Target, a STAS domain-containing protein from Actinoplanes: MDQEHFTISSQPCRLNPDGIRECLILLTGEVDLAARDELRDTLLAVIDRERPDQLVVDLAEVTFLDSEAIGALLDGYLATLITRTVFQLTNANTMIRRVLQILDLQELLCPGS

Starting binder, a 124-residue nanobody (VHH): QVQLQESGGGLVQAGGSLRLSCAASEHLSKGSAMGWFRQAPGKEREFVAAILSVGPYAYYADSVKGRFTISRDNAKRTQYLQMSSLKPEDTAVYYCAAQTIVRSGSRNTPEEYWGQGTQVTVSS

This is the structural model for those sequences.
Amino acid sequence: MDQEHFTISSQPCRLNPDGIRECLILLTGEVDLAARDELRDTLLAVIDRERPDQLVVDLAEVTFLDSEAIGALLDGYLATLITRTVFQLTNANTMIRRVLQILDLQELLCPGS
Amino acid sequence: QVQLQESGGGLVQAGGSLRLSCAASEHLSKGSAMGWFRQAPGKEREFVAAILSVGPYAYYADSVKGRFTISRDNAKRTQYLQMSSLKPEDTAVYYCAAQTIVRSGSRNTPEEYWGQGTQVTVSS
Repeated sequence: MDQEHFTISSQPCRLNPDGIRECLILLTGEVDLAARDELRDTLLAVIDRERPDQLVVDLAEVTFLDSEAIGALLDGYLATLITRTVFQLTNANTMIRRVLQILDLQELLCPGS
Repeated sequence: QVQLQESGGGLVQAGGSLRLSCAASEHLSKGSAMGWFRQAPGKEREFVAAILSVGPYAYYADSVKGRFTISRDNAKRTQYLQMSSLKPEDTAVYYCAAQTIVRSGSRNTPEEYWGQGTQVTVSS
């Protein structure tokens, strides 16, 4: 728990081949209470400013995700009700996927295809 | 189609409390959210609060934090908004809303449902 940092990186939003405007947020590292406020604020700002059709949070480089960080993600998800934005989490590792399943949040993960 | 029925609105003096209820005609999926929006005359509809169908996850507009509490009773398919320390600026029509997720192919698609609204009037 003594890691110094995490990163939260919002990518430029783009038009996907299927005509959907998508914004991507990349998370890395140990995403916990230290990241909570910045994560929440980044999500809310992207949703309000960009008003995308889809917002994807990429968890591929996340090594730890605790209840505070999950709360921030959920603040973002609930805010998408305002803009009709599709909210999806993707690339969760086995441990993080299991945590989401235990919390009954697996519907936020990108559907299997 | 999900139908939402609000109740509990009315007239109350500043500093008072009201409890709004919203009942859904059928159970919502686990990833669903329910919540409240409000619209005062001449203003845009604004978000008030939302709660997920699972867990203790709720989100509030800054203007109501600490004064309003959203909760749910899944067995009754009902969510509640407890409003306390009401101010004249809380006067509005309050709309219950629900969002469900329909999984289609490789993407989640939200579907929205709205109630008819219930008037809350806070007098000074």

Residues are numbered sequentially along each chain, without an antibody numbering scheme. The site centred on a target helix bearing L74, Y77, L78, L81 and I82, which met the binder's CDR loops and framework residues F37 and F47. At its edges, binder K30, R107 and E112 formed salt bridges with target D104, D18 and R84, respectively. All structures were modelled, and the effects on binding are estimates that have not been tested experimentally. Each trial was compared with the baseline, the best design up to that point.

## Trial 1: position 31

Variant G31->F had decreased predicted affinity relative to the baseline. In CDR1, the backbone of G31 had hydrogen-bonded to target Y77 and E107, whereas the variant could not be placed reliably on the target. Glycine allows a close backbone approach, which a phenyl ring may have obstructed. G31 was retained.

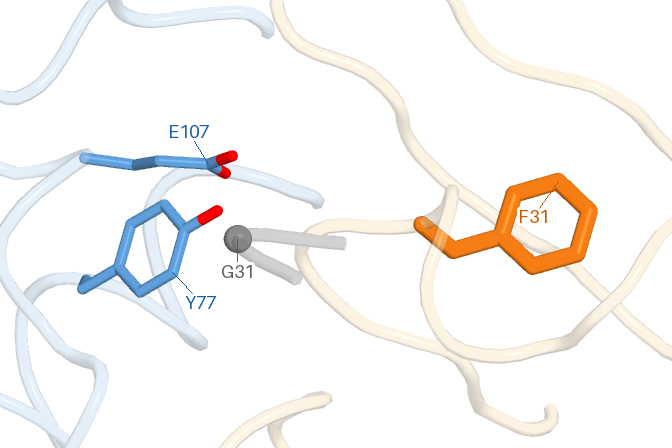
G31->F near target Y77 and E107, with the variant superposed on the earlier pose (old side chain gray, new orange, target residues blue). Only one of the repeated predictions is pictured each time, with dashes for its possible hydrogen bonds; some don't hold up in repeat predictions, and the text doesn't count them.

## Trial 2: position 110

The computed effect of P110->A on binding was strongly positive. In CDR3, proline had packed against target V86, which alanine only grazed. However, binder I101 gained packing on target L108, and binder N108 left target P111 to pack against Q88 and hydrogen-bond to it through its own backbone. Removing the rigid proline probably let the loop settle more favourably. This variant became the baseline.

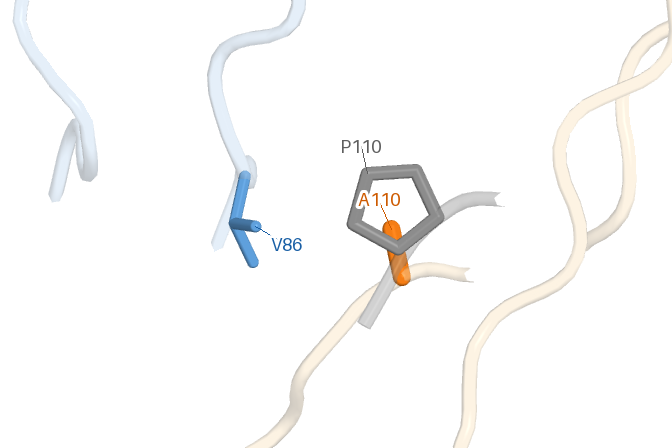
P110->A beside target V86.

## Trial 3: positions 59, 108 and 112

Y59->L, N108->D and E112->D were tried together; modelled binding dropped sharply. Binder Y59 in CDR2 had rested on target D75, L78 and A79. In CDR3, N108 had bonded to target Q88 and the E107 backbone, and E112 had paired with target R84. No dependable pose emerged. Loss of the ring, loss of the amide donor and shortening of the acid were all plausible causes, and all three replacements were discarded.

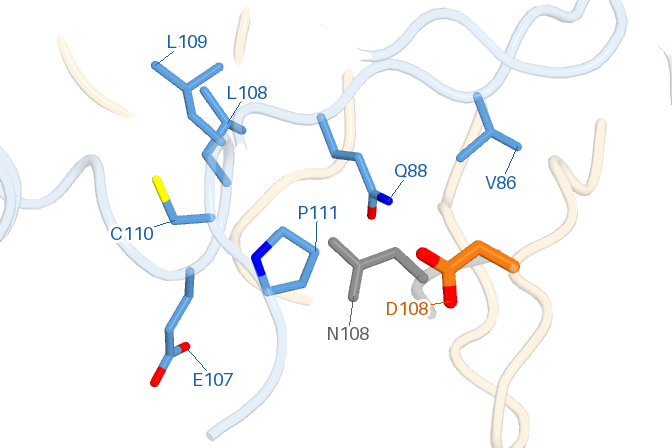
N108->D among target Q88, E107, L108 and P111.

## Trial 4: position 108

Variant N108->Y showed greatly decreased predicted affinity. The small amide of binder N108 had hydrogen-bonded to the backbone of target E107 while lying against Q88. With tyrosine, the binding arrangement was uncertain, suggesting that a large ring could not fill this close polar role. Asparagine stayed.

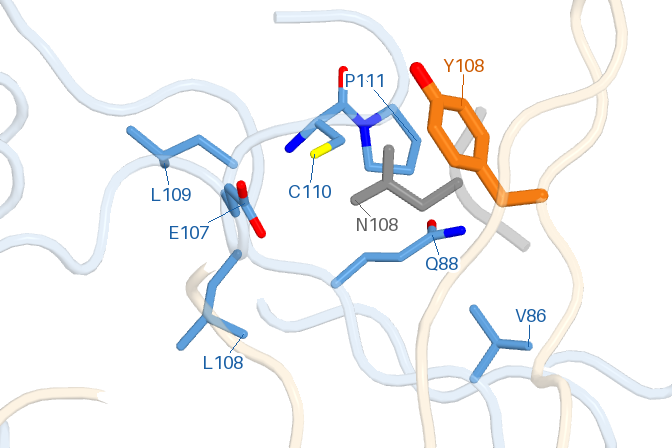
N108->Y near target Q88, E107 and P111.

## Trial 5: position 107

The estimated effect of R107->P on binding was negative. This CDR3 replacement exchanged a salt bridge to target D18 for packing against target Q54. Binder I101 also lost target L108, and binder R103 lost its hydrogen bond to the target Q106 backbone. Proline removed the charge and probably constrained the surrounding loop, and it was not kept.

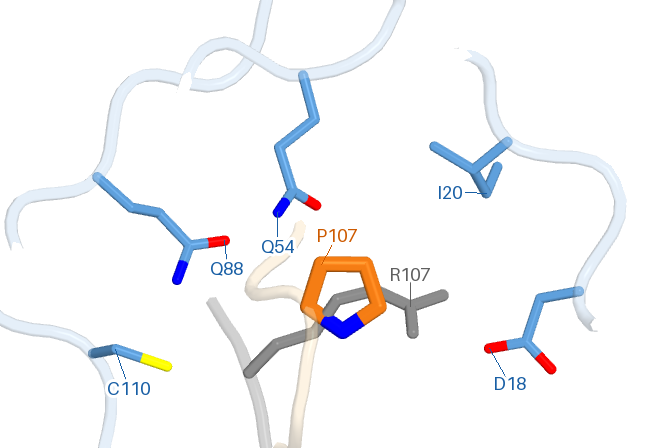
R107->P near target D18, I20 and Q54.

## Trial 6: positions 54, 59 and 112

V54->R, Y59->E and E112->W were tried together; binding fell steeply in the model. In CDR2, binder V54 had packed on target D104, which arginine scarcely reached. Glutamate at 59 still touched target L78 but placed a negative charge near D75. Tryptophan at 112 lay against target L81 and R84 without the salt bridge, and binder I101 lost target L108. Repulsion and the missing ion pair may both have contributed. The baseline was unchanged.

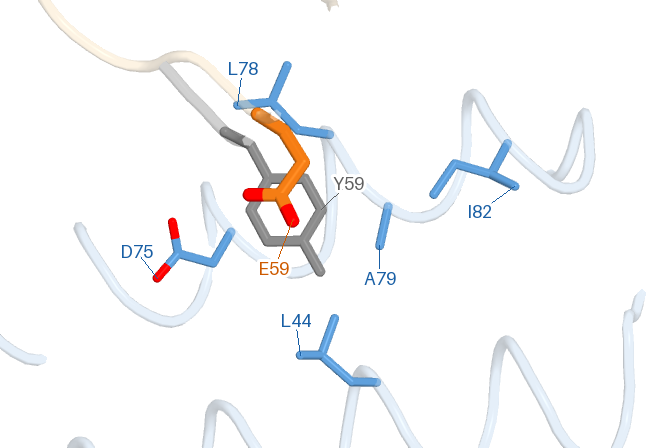
Y59->E near target D75, L78 and A79.

## Trial 7: position 53

Variant S53->G had increased predicted affinity and became the baseline. Neither residue at this CDR2 position made a persistent target contact, and binder R103 lost its bond to the target Q106 backbone. The contacts therefore did not explain the gain, although glycine may have eased the turn of the loop.

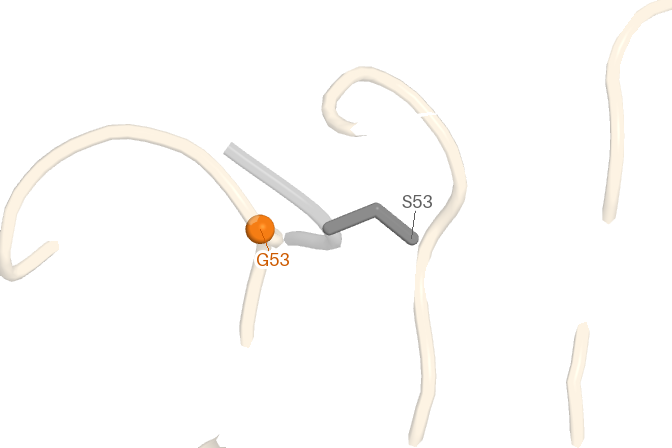
S53->G, with no target residue close enough to be drawn.

## Trial 8: position 52

The modelled effect of L52->K on binding was strongly negative. Binder L52 in CDR2 had sat against target L74, Y77 and L78, and the lysine variant had no well-defined pose. Burying a charge in this hydrophobic patch would be costly, which probably accounted for the result. Leucine was retained.

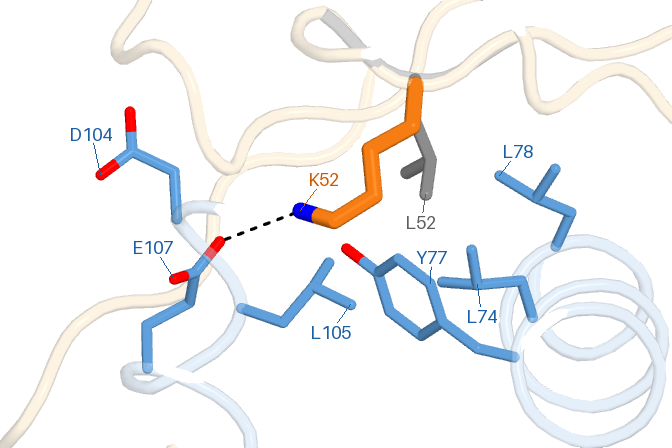
L52->K facing target L74, Y77 and L78.

## Trial 9: positions 31, 104 and 112

G31->F, S104->R and E112->Y were tried together; predicted binding dropped. Binder F31 lacked glycine's backbone bond to target Y77. In CDR3, serine 104 had brushed target P111, while arginine found no stable partner. Tyrosine 112 gave up the R84 salt bridge but packed on target L81 and R84 and bonded to the T85 and V86 backbone.

Elsewhere, binder S32 bonded to target Y77, binder Y57 reached target L103, and binder F47 shifted from target I82 to L78. Binder S29 lost its bond to target E107, and binder K30 its bridge to target D104. The new contacts apparently did not compensate, and none of the replacements was kept.

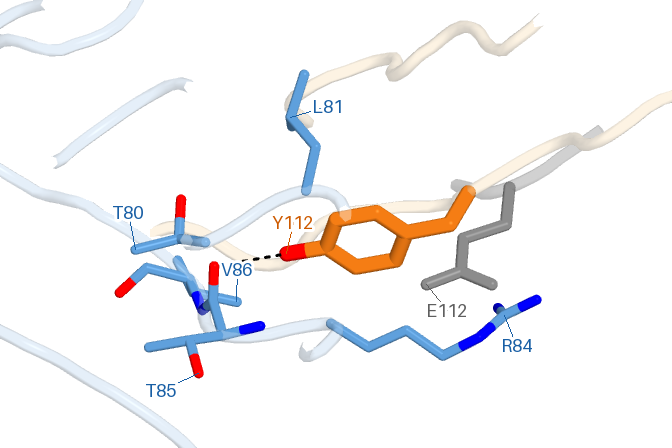
E112->Y beside target L81, R84, T85 and V86.

## Trial 10: position 103

Variant R103->K showed increased computed affinity and became the baseline. Arginine in CDR3 had packed against target E107 and P111 and bonded to the L109 backbone. Lysine kept the P111 and L109 contacts and also bonded to the E107 backbone. Its compact ammonium group may have fitted these carbonyls better than the broad guanidinium.

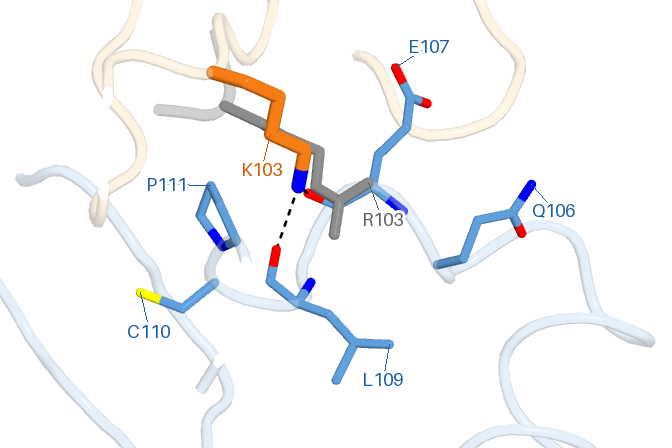
R103->K beside target E107, L109 and P111.

## Trial 11: positions 33, 52 and 103

The predicted effect of A33->M, L52->I and K103->R together was about neutral. In CDR1, methionine packed on target Y77, L78 and L81, where alanine had only skimmed the first two. Isoleucine preserved leucine's hydrophobic contacts. Arginine gave up the target E107 backbone bond, and binder Q99 lost target L81. Gains and losses may have cancelled, and the baseline stood.

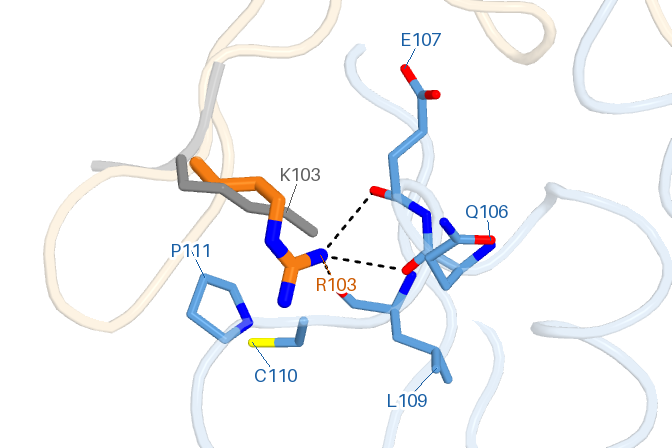
K103->R near target E107, L109 and P111.

## Trial 12: positions 30, 54 and 57

K30->S, V54->S and Y57->H were tried together; modelled binding rose. Serine 30 in CDR1 replaced the salt bridge to target D104 with hydrogen bonds to that residue's side chain and backbone. Serine 54 lost valine's packing on target D104 and L105, although binder L52 now reached L105 and binder A33 packed on target Y77.

Histidine 57 in CDR2 kept tyrosine's packing on target G71 and L74 and added hydrogen bonds to D75 and the G71 backbone. The new polar contacts plausibly helped, but no replacement was isolated. All three entered the baseline.

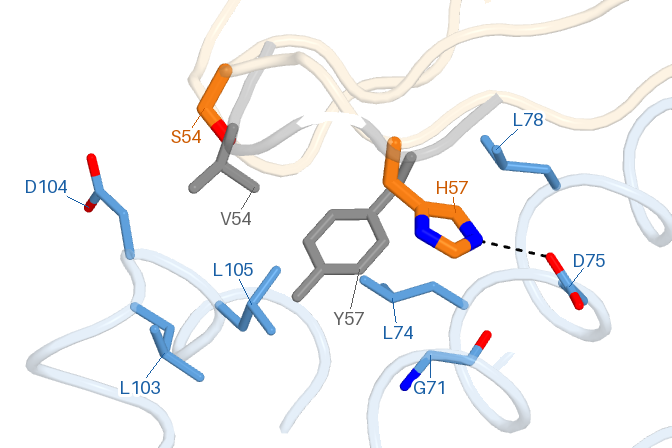
Y57->H and V54->S near target G71, L74, D75, D104 and L105.

## Trial 13: position 108

Variant N108->L had greatly decreased predicted affinity. In this baseline, binder N108 bonded to the target F87 backbone and, through its own backbone, to Q88. Leucine packed on target Q88 and P111 but made neither bond. Binder S30 also lost part of its hold on target D104, and binder I101 lost target E107. Since leucine is near asparagine in size, the amide itself appeared to matter, and N108 was kept.

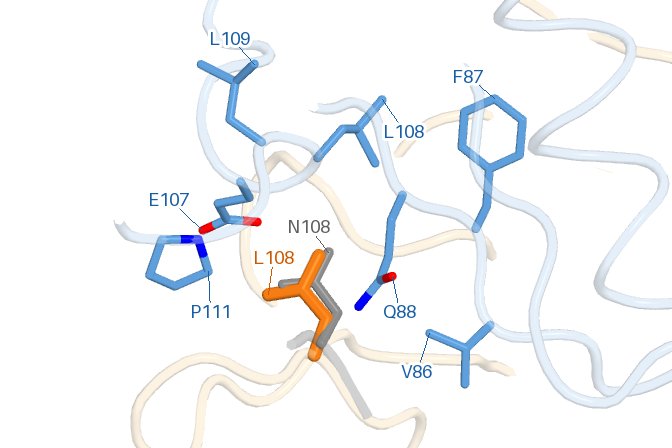
N108->L near target F87, Q88 and P111.

## Trial 14: position 107

The computed effect of R107->G on binding was negative. Binder R107 by now formed a salt bridge with target E22 and a hydrogen bond with Q54. Glycine made only glancing contact with target Q88, C110 and P111. As with proline, loss of the long, charged side chain was the likely cause, and arginine remained.

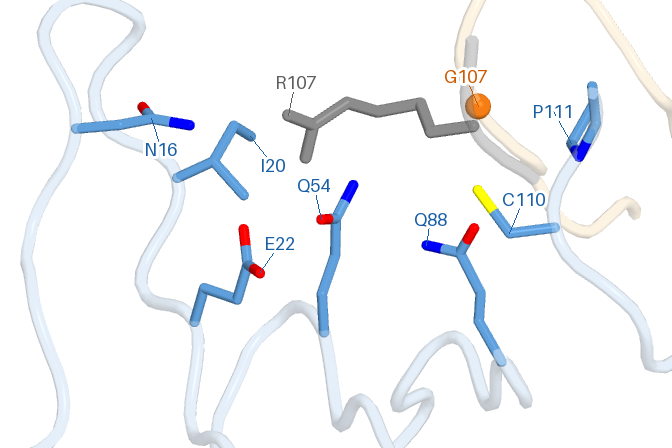
R107->G near target E22, Q54 and Q88.

## Trial 15: position 52

L52->W was tried; binding dropped according to the model. Tryptophan kept leucine's contacts with target L74, Y77 and L105 and added L78 and L108. Binder S54, Q99 and N108 also gained contacts. However, binder G31 lost its backbone bonds to target Y77 and E107, and binder S30 its bond to the D104 backbone. The bulky ring may have displaced CDR1, outweighing the extra packing. L52 was retained.

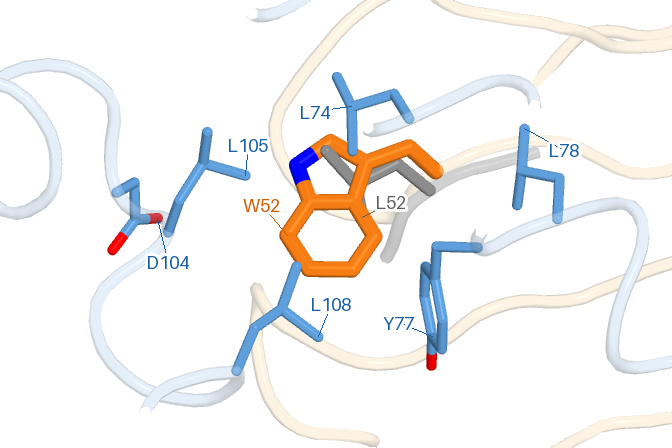
L52->W among target L74, Y77, L78, L105 and L108.

## Trial 16: positions 30, 101 and 108

The variant combining S30->K, I101->H and N108->Y had greatly decreased predicted affinity. Lysine 30 touched target D104 without serine's hydrogen bonds. In CDR3, histidine 101 lay on target V86 and F87, away from isoleucine's partners Y77, E107 and L108. Tyrosine 108 packed on target P111 and lost the F87 and Q88 bonds. Binder K103 lost its bonds to the target backbone, while binder Q99 and R107 gained target T80 and I20, respectively. CDR3 appeared to have shifted, consistent with trial 4, though the causes could not be separated. The variant was discarded.

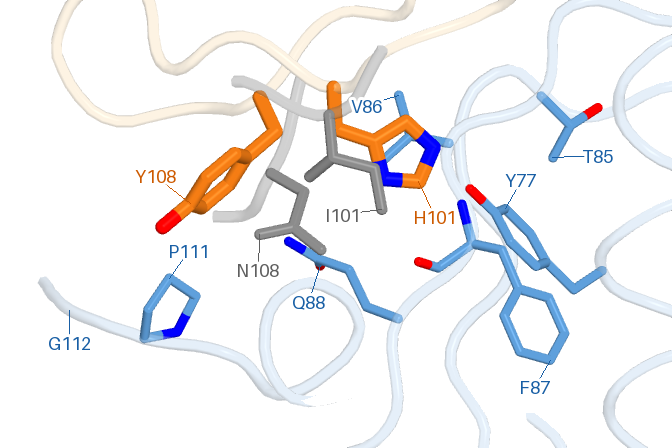
N108->Y and I101->H near target Y77, V86, F87, Q88 and P111.

## Final design

The best design came from trial 12 and carried K30->S, S53->G, V54->S, Y57->H, R103->K and P110->A. It was predicted to bind far better than the starting design, with a confidently modelled interface.

Final sequence: QVQLQESGGGLVQAGGSLRLSCAASEHLSSGSAMGWFRQAPGKEREFVAAILGSGPHAYYADSVKGRFTISRDNAKRTQYLQMSSLKPEDTAVYYCAAQTIVKSGSRNTAEEYWGQGTQVTVSS

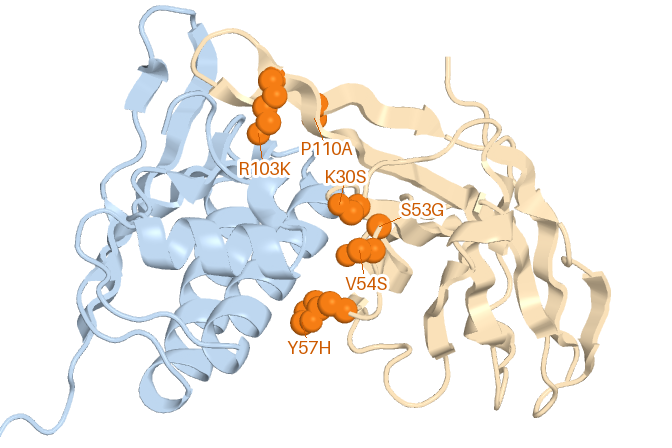
The final complex, with the target pale blue, the binder pale orange and side chains differing from the start as orange spheres.

The predictions favoured a hydrophobic centre over the target helix: a medium aliphatic residue at binder position 52 against target L74, Y77 and L105, supported by binder F37, F47, Y59 and I101. Around it, they favoured close hydrogen bonding, with binder G31 approaching target Y77 and E107, binder K103 meeting the target E107 and L109 backbone, and binder N108 at target F87 and Q88. Binder R107 supplied a long positive side chain for target E22. Alanine at 110 and glycine at 53 were preferred, probably for loop shape. Binder S30 at target D104, H57 at target D75 and the E112 bridge to target R84 were supported only by combined trials.

The predictions disfavoured charge or excess bulk at binder position 52, phenylalanine at 31, hydrophobic or aromatic replacements at 108, loss of arginine at 107 and, less certainly, an acid at 59 beside target D75. Added packing tended not to improve predicted binding when the surrounding hydrogen bonds were lost.